Designing an antibody against sulfatase-modifying factor enzyme 1

This site on sulfatase-modifying factor enzyme 1 from Spirosoma oryzae posed a problem of mixed chemistry. Nonpolar side chains lay beside exposed backbone, amides and charged groups. A binder had to cover the greasy surface while replacing the hydrogen bonds that any buried polar group would otherwise make with water.

The target sequence was: MDPSFNTCLPSSPCPGRRIWSVDDIRRADRDAGRYYFSRNTMRAFRSRVGDKIHIGPGGIYFVTSEQREWNTERRYTVRQFNMATCGVDTVGEFMQYDTNPQAHRAAARFARF

The starting antibody Fv was: VH: QVQLVQSGAEVKKPGSSVKVSCKASGGSIKKFAVSWVRQAPGQGLEWMGWINLLIRFANYAQKFQGRVIITADESSNTAYMELNSLKSEDTAVYYCAKIAEYQKRDGGGDSGNYFDIWGQGTMVTVSS VL: DIVLTQTPLSLPVSLGDQASISCRSSQSLVRFNGNTQLHWYLQKPGQSPKLLIYKASNRASGVPDRFSGSGSGTDFTLKISRVEAEDLGVYFCSQDLNNVVITFGAGTKLELK

Every structure and binding outcome here came from computational prediction, and none was measured. Numbering ran sequentially along each chain. Antibody residues were labelled heavy or light, and unlabelled residues belonged to the target. A script chose the substitutions, and each candidate was compared with the incumbent, the best design up to that point.

1. The first candidate carried heavy N59D/R105W. Heavy Asn59, in CDR-H2, had no lasting target contact, and heavy Arg105, in CDR-H3, only grazed Arg34. Predicted binding was much weaker, and no reliable complex emerged. Both substitutions made the antibody's net charge more negative, but the sparse original contacts did not explain the loss.

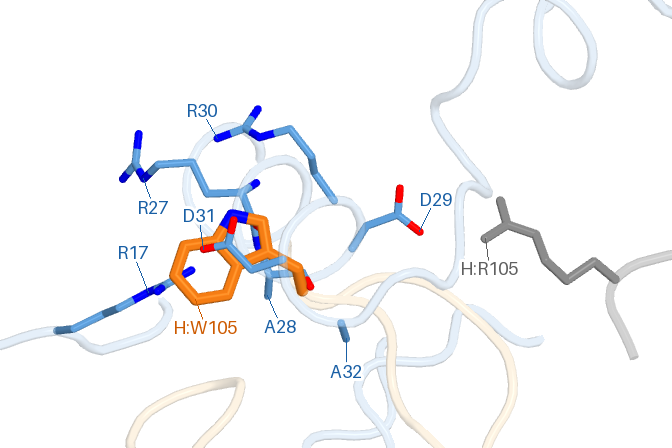
Heavy R105W, overlaid on the earlier pose, with the old side chain gray, the new one orange, and target Arg17 and Arg27 through Ala32 blue. Each close-up shows one of several predicted models, with close polar atoms joined by dashes; only those that persist from model to model count as bonds in the text.

2. Next came heavy Y102I/G109D with light F32L. In CDR-H3, heavy Tyr102 lay against Arg34 and Gly87 and hydrogen-bonded to the Val88 backbone, as did the backbone of heavy Gly109. Light Phe32, in CDR-L1, covered Val91, Gly92 and Phe110. Predicted binding weakened sharply, leaving the pose uncertain. Losing the tyrosine hydroxyl or placing an acid near Asp89 could have contributed.

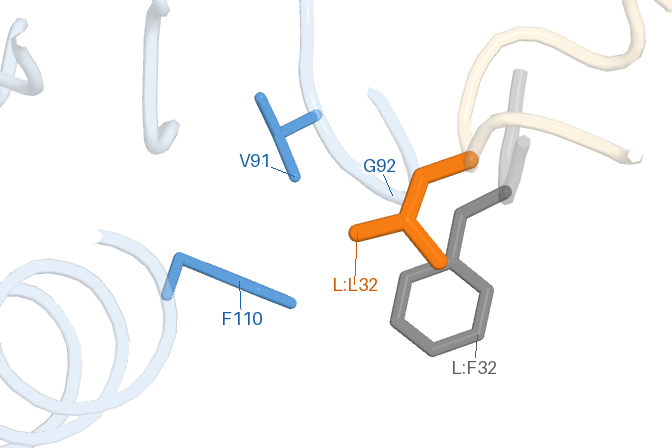
Light F32L, overlaid on the earlier pose beside target Val91, Gly92 and Phe110.

3. Heavy I51R/Y102S/R105F replaced the same tyrosine, along with heavy Ile51, which had no stable contact from CDR-H2, and heavy Arg105 at the fringe of Arg34. The result was far weaker predicted binding, without a trustworthy pose. Serine kept a hydroxyl but probably lacked the reach of tyrosine, although the accompanying substitutions may also have mattered.

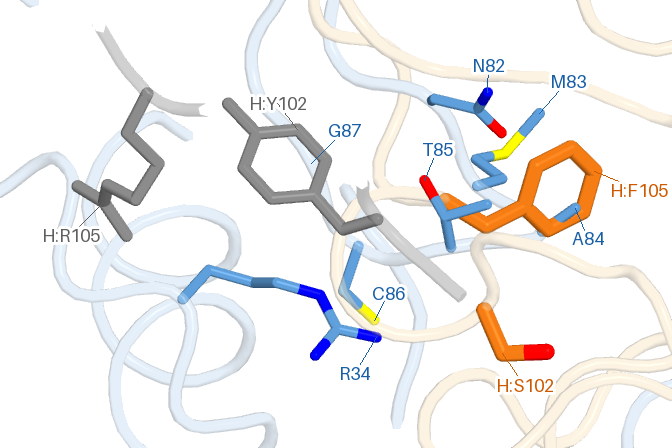
Heavy Y102S/R105F, overlaid on the earlier pose near target Arg34 and Asn82 through Gly87.

4. Heavy R56Y/N59F put aromatic rings into CDR-H2, where heavy Arg56 rested on Pro15 and heavy Asn59 had no regular partner. This candidate was predicted to bind much more weakly. It could not be placed reliably on the target, and the old contacts offered no clear cause.

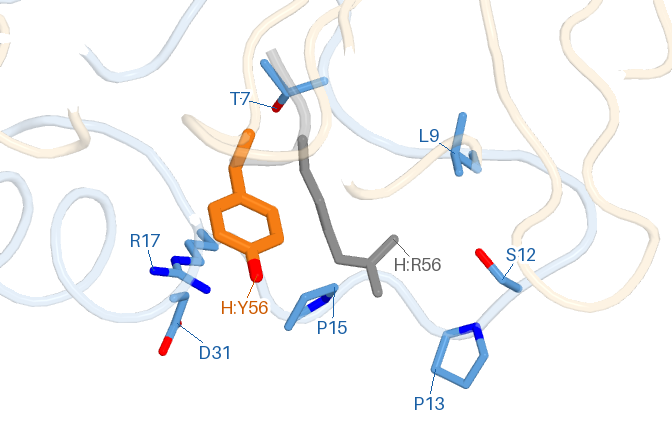
Heavy R56Y, overlaid on the earlier pose near target Pro13, Pro15 and Arg17.

5. Heavy R105N/S111N was paired with light V100L. Heavy Ser111, in CDR-H3, hydrogen-bonded to Asn82 and Asp89. Heavy Arg105 brushed Arg34, and light Val100, in CDR-L3, skimmed Pro57 through Gly59. Predicted binding was weaker. Heavy Asn111 bonded to Asp89 and Thr85 but merely rested against Asn82, while light Leu100 met Pro10 and heavy Asn105 had no lasting contact. The smaller serine may have fitted this polar cluster better.

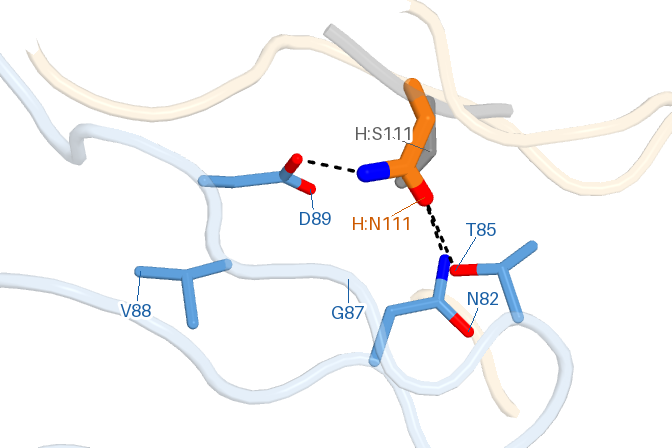
Heavy S111N with target Asn82, Thr85 and Asp89.

6. Heavy R56D/A58T/R105D altered the Pro15 contact of heavy Arg56, the faint contacts of heavy Ala58 with Asn6 and Thr7, and that of heavy Arg105 with Arg34. Much weaker predicted binding followed, with no dependable complex. Turning both arginines into acids was a large electrostatic change, but its effect could not be separated from that of the threonine.

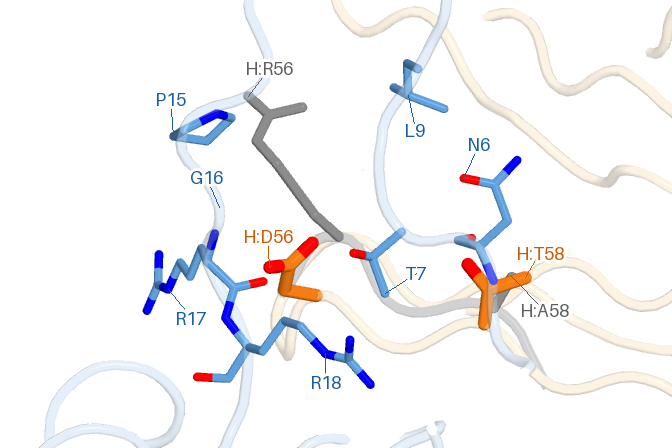
Heavy R56D/A58T, overlaid on the earlier pose near target Asn6, Thr7 and Pro15.

7. Heavy R56D/G107R replaced the arginine on Pro15 and a CDR-H3 glycine whose backbone bonded to Arg79. Predicted binding was stronger, and this candidate became the incumbent. Heavy Asp56 stayed on Pro15. Heavy Arg107 kept the backbone bond, added another to Thr90 and lay against Phe45 and Phe94. Heavy Lys104 gained bonds to Thr41 and the Tyr35 backbone, while light Phe32 lost Gly92. Packing a long side chain against aromatic rings plausibly outweighed repulsion from nearby Arg68, though neither substitution was tested alone.

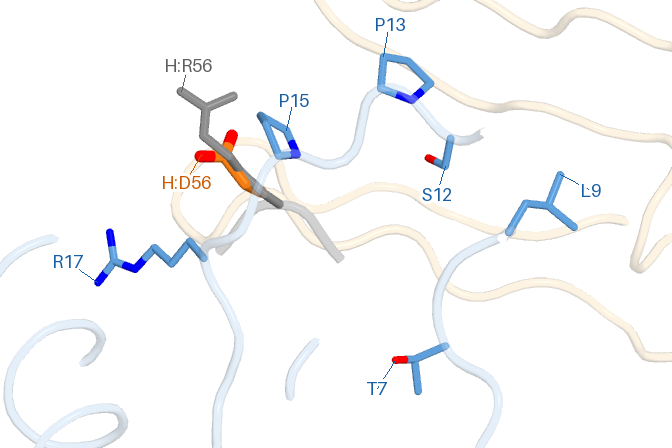
Heavy R56D with target Pro13, Pro15 and Arg17.

8. Heavy N52S/D56Q/Y102E followed. Heavy Asn52, in CDR-H2, bonded to the backbone of Met83 and Ala84, heavy Asp56 touched Pro15, and heavy Tyr102 engaged Arg34, Gly87 and Val88. Binding was predicted to be far weaker. Heavy Ser52 scarcely reached its neighbours, heavy Gln56 moved to Arg18, and heavy Glu102 sat near the like-charged Asp89. Lost hydrogen bonds and charge repulsion probably outweighed the contacts gained elsewhere with Cys86 and Thr90.

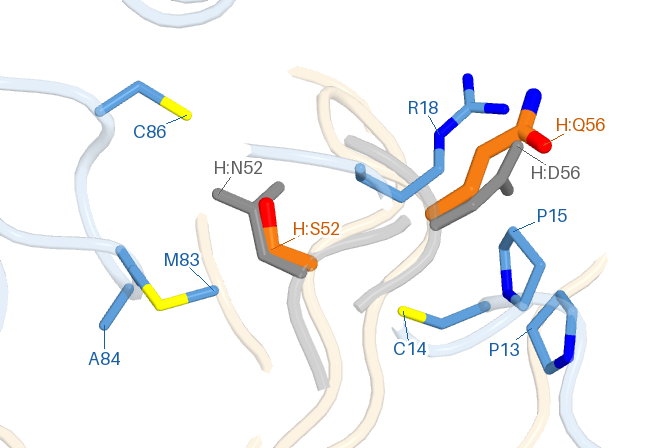
Heavy N52S/D56Q with target Pro15, Arg18, Met83 and Ala84.

9. Heavy A33Y/D56Y/Y102H changed heavy Ala33, which sat against Ala84 from CDR-H1, together with the aspartate on Pro15 and the tyrosine on Arg34 and Gly87. Predicted binding fell steeply, and no convincing pose remained. A tyrosine may have been too large for the space beside Ala84, and histidine may have been too short at heavy position 102.

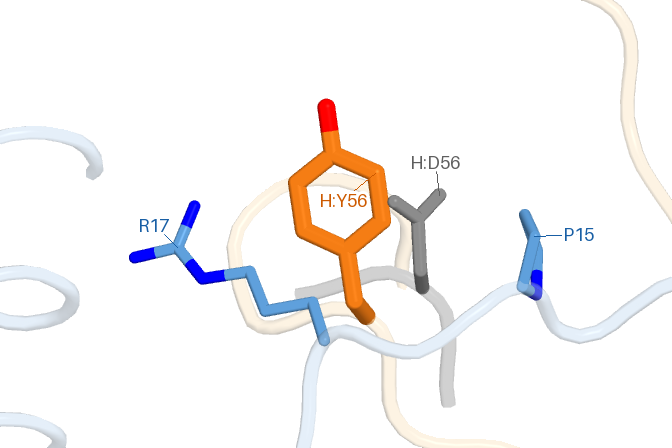
Heavy D56Y, overlaid on the earlier pose beside target Pro15 and Arg17.

10. Heavy F57W/G108L/S111Y enlarged each residue it replaced. Heavy Phe57 contacted Cys8 and Met83, heavy Gly108 lightly touched Tyr36, Arg79, Val88 and Thr90, and heavy Ser111 bonded to Asn82 and Asp89. The prediction was for much weaker binding, with the complex unresolved. Crowding was a reasonable inference, especially where small CDR-H3 residues had approached the target's strands.

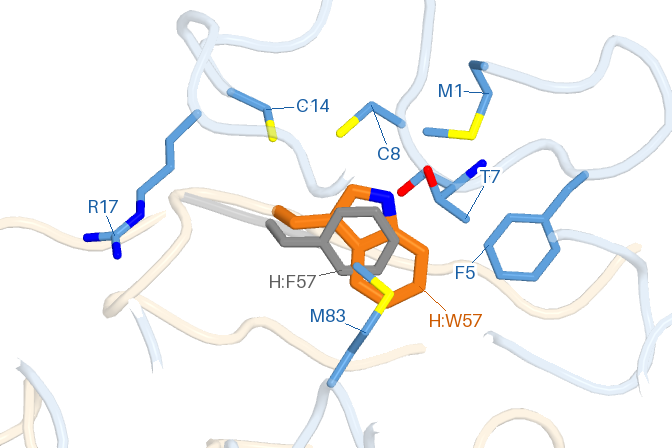
Heavy F57W, overlaid on the earlier pose near target Phe5, Cys8 and Met83.

11. Heavy W50M/I55L came with light Q37L. In CDR-H2, heavy Trp50 covered Met83 and Ala84, and heavy Ile55 touched Met83. Light Gln37, in CDR-L1, had no persistent contact. Predicted binding strengthened, and all three substitutions were carried forward. Heavy Met50 retained Ala84, and heavy Leu55 reached Phe81, Met83 and Cys86. Light Leu37 still lacked a partner, and light Asn33 lost a bond to the Thr90 backbone. Leucine's branching may have suited the nonpolar patch, but the gain belonged to the combination.

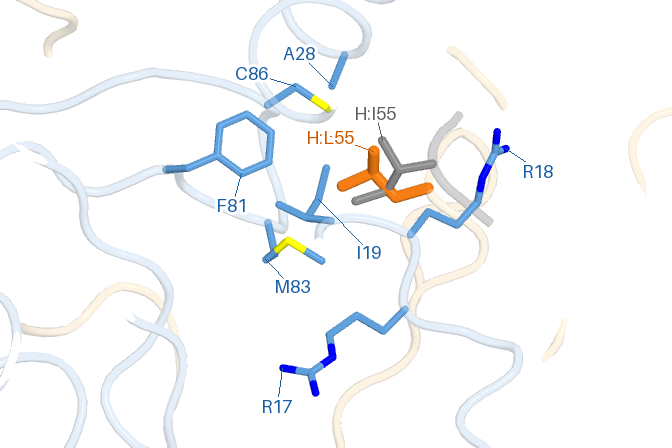
Heavy I55L with target Ile19, Phe81, Met83 and Cys86.

12. Heavy L55Y/I99Y and light N99S were tried together. Heavy Leu55 occupied that patch, heavy Ile99 grazed Ala84 and Thr85 from CDR-H3, and light Asn99, in CDR-L3, bonded to Gln80 and Asp89 while touching Asn82. Predicted binding came out weaker. Heavy Tyr55 lay instead against Arg17, Arg27 and Ala28, heavy Tyr99 met Ala84, and light Ser99 kept only the Gln80 bond. The new packing apparently did not repay leaving the patch and losing the Asp89 bond.

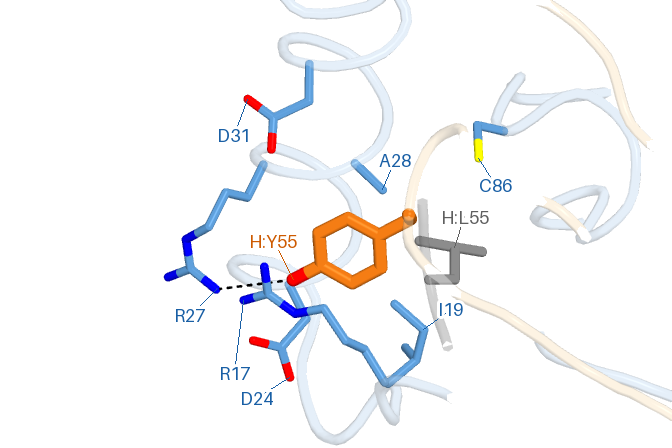
Heavy L55Y with target Arg17, Arg27 and Ala28.

13. Heavy G109L with light V100I replaced the glycine that paired with the Val88 backbone and a valine that now touched Phe5. This candidate had weaker predicted binding than the incumbent. Heavy Leu109 lost the backbone bond, and light Ile100 only skimmed Pro57 through Gly59. Heavy Lys104 also let go of Tyr35 and Thr41, and heavy Arg107 of Phe45, suggesting that the added side chain had disturbed the wider loop.

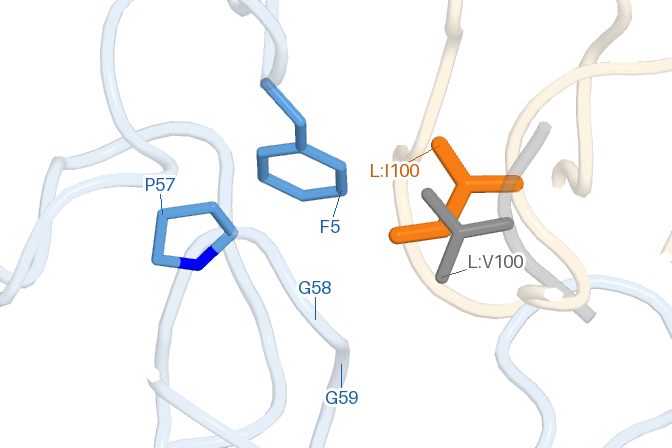
Light V100I with target Phe5, Pro57, Gly58 and Gly59.

14. Heavy G109I with light V101D changed the same Val88-bonded glycine and a CDR-L3 valine with no stable target contact. Predicted binding was far weaker, and the pose was unreliable. Isoleucine may have resisted a backbone shape open to glycine, while the new acid could have unsettled the antibody itself.

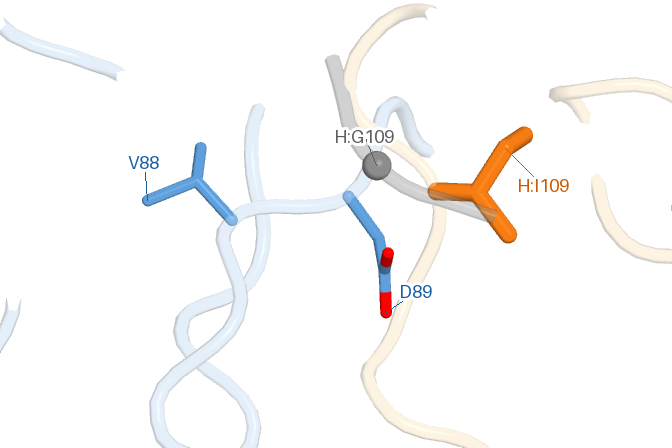
Heavy G109I, overlaid on the earlier pose beside target Val88 and Asp89.

15. Heavy L55M was combined with light R31L. Heavy Leu55 lay on Phe81, Met83 and Cys86, and light Arg31, in CDR-L1, hydrogen-bonded to Gln80. The pair greatly weakened predicted binding and gave no credible complex. Leucine's side chain could not supply the Gln80 bond, which offered one explanation, and a poorer fit by the flexible methionine offered another.

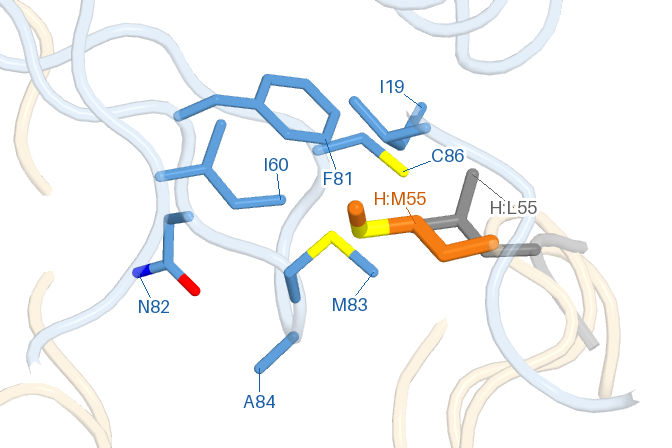
Heavy L55M, overlaid on the earlier pose near target Phe81, Met83 and Cys86.

16. Heavy N59S/Y102K replaced an asparagine that now brushed Phe5 and the tyrosine lying on Arg34 and Gly87. Predicted binding was much weaker. The antibody shifted, heavy Lys102 kept only Gly87, and CDR-H3 contacts with Tyr35, Thr41 and Phe45 disappeared, although new ones formed elsewhere with Asp31 and Arg34. Since every replacement of heavy Tyr102 had accompanied a large loss, whatever its charge, the tyrosine's shape and hydroxyl probably helped seat the loop.

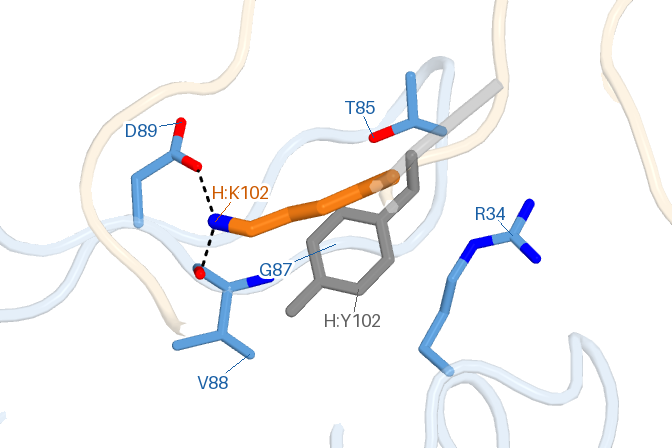
Heavy Y102K with target Arg34, Gly87 and Val88.

17. Heavy R105Y/D106R was joined by light F32G. Heavy Arg105 had no lasting contact, heavy Asp106 grazed Thr41, and light Phe32 rested on Thr90 and Val91. Predicted binding was stronger, making this the incumbent. Heavy Tyr105 still had no regular partner, and heavy Arg106 reached Ala44. Light Gly32 only brushed Gly92 and Glu93, but the backbone of light Asn33 gained a bond to Glu93. Removing the ring may have let CDR-L1 settle differently, though the heavy substitutions could equally have contributed.

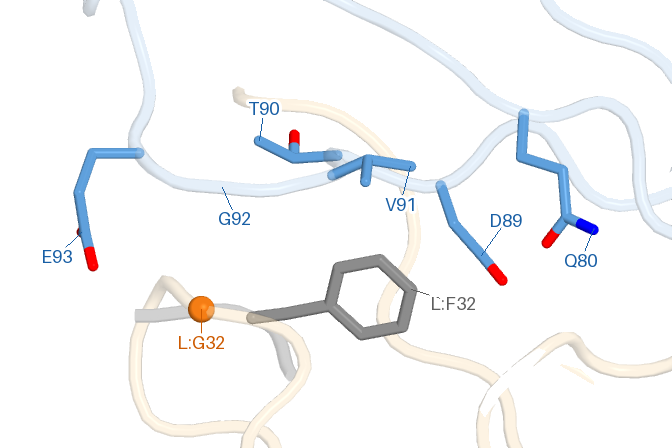
Light F32G with target Thr90, Val91, Gly92 and Glu93.

That candidate was the best overall, with far stronger predicted binding than the start and a confidently modelled interface. It carried heavy W50M/I55L/R56D/R105Y/D106R/G107R and light F32G/Q37L.

Its sequence was: VH: QVQLVQSGAEVKKPGSSVKVSCKASGGSIKKFAVSWVRQAPGQGLEWMGMINLLLDFANYAQKFQGRVIITADESSNTAYMELNSLKSEDTAVYYCAKIAEYQKYRRGGDSGNYFDIWGQGTMVTVSS VL: DIVLTQTPLSLPVSLGDQASISCRSSQSLVRGNGNTLLHWYLQKPGQSPKLLIYKASNRASGVPDRFSGSGSGTDFTLKISRVEAEDLGVYFCSQDLNNVVITFGAGTKLELK

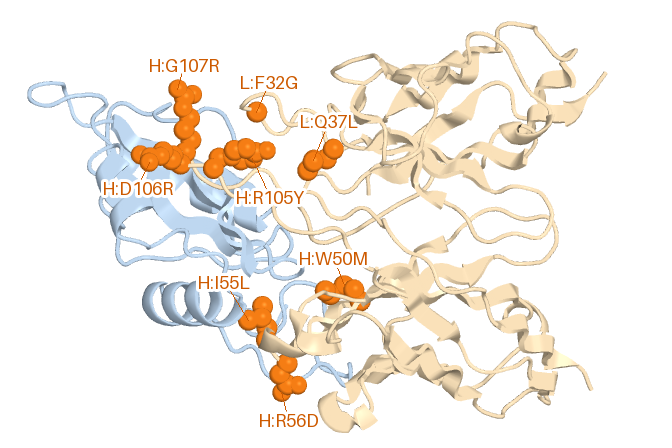
The final complex, with the target pale blue, the antibody pale orange and side chains that differed from the start as orange spheres.

What, then, did this target want? Because substitutions always came in groups, the preferences at single positions remained inferences. Over Phe81, Met83, Ala84 and Cys86, the predictions favored a closely fitted nonpolar surface, made from small heavy Ala33, heavy Met50, heavy Leu55 and heavy Phe57, with heavy Asn52 satisfying the exposed backbone.

Along Gly87 through Thr90, they favored tyrosine at heavy 102, glycine at heavy 109 for backbone pairing, and a small hydroxyl side chain at heavy 111 to bridge Asn82 and Asp89. Heavy Asn113 and light Arg31 supplied polar partners for Asn82 and Gln80, respectively. Further out, they favored combinations with long arginines at heavy 106 and 107, reaching Ala44, Phe45 and Phe94, and glycine at light 32.

The predictions went against candidates that replaced heavy Tyr102, added bulk at heavy 33, 109 or 111, shortened heavy Asn52, or put tyrosine or methionine at heavy 55. They also went against those replacing light Arg31 or heavy Asn59, which looked idle at first but bonded to Thr7 in the final model. Overall, they favored extending the packing while preserving the hydrogen bonds along the target's strands.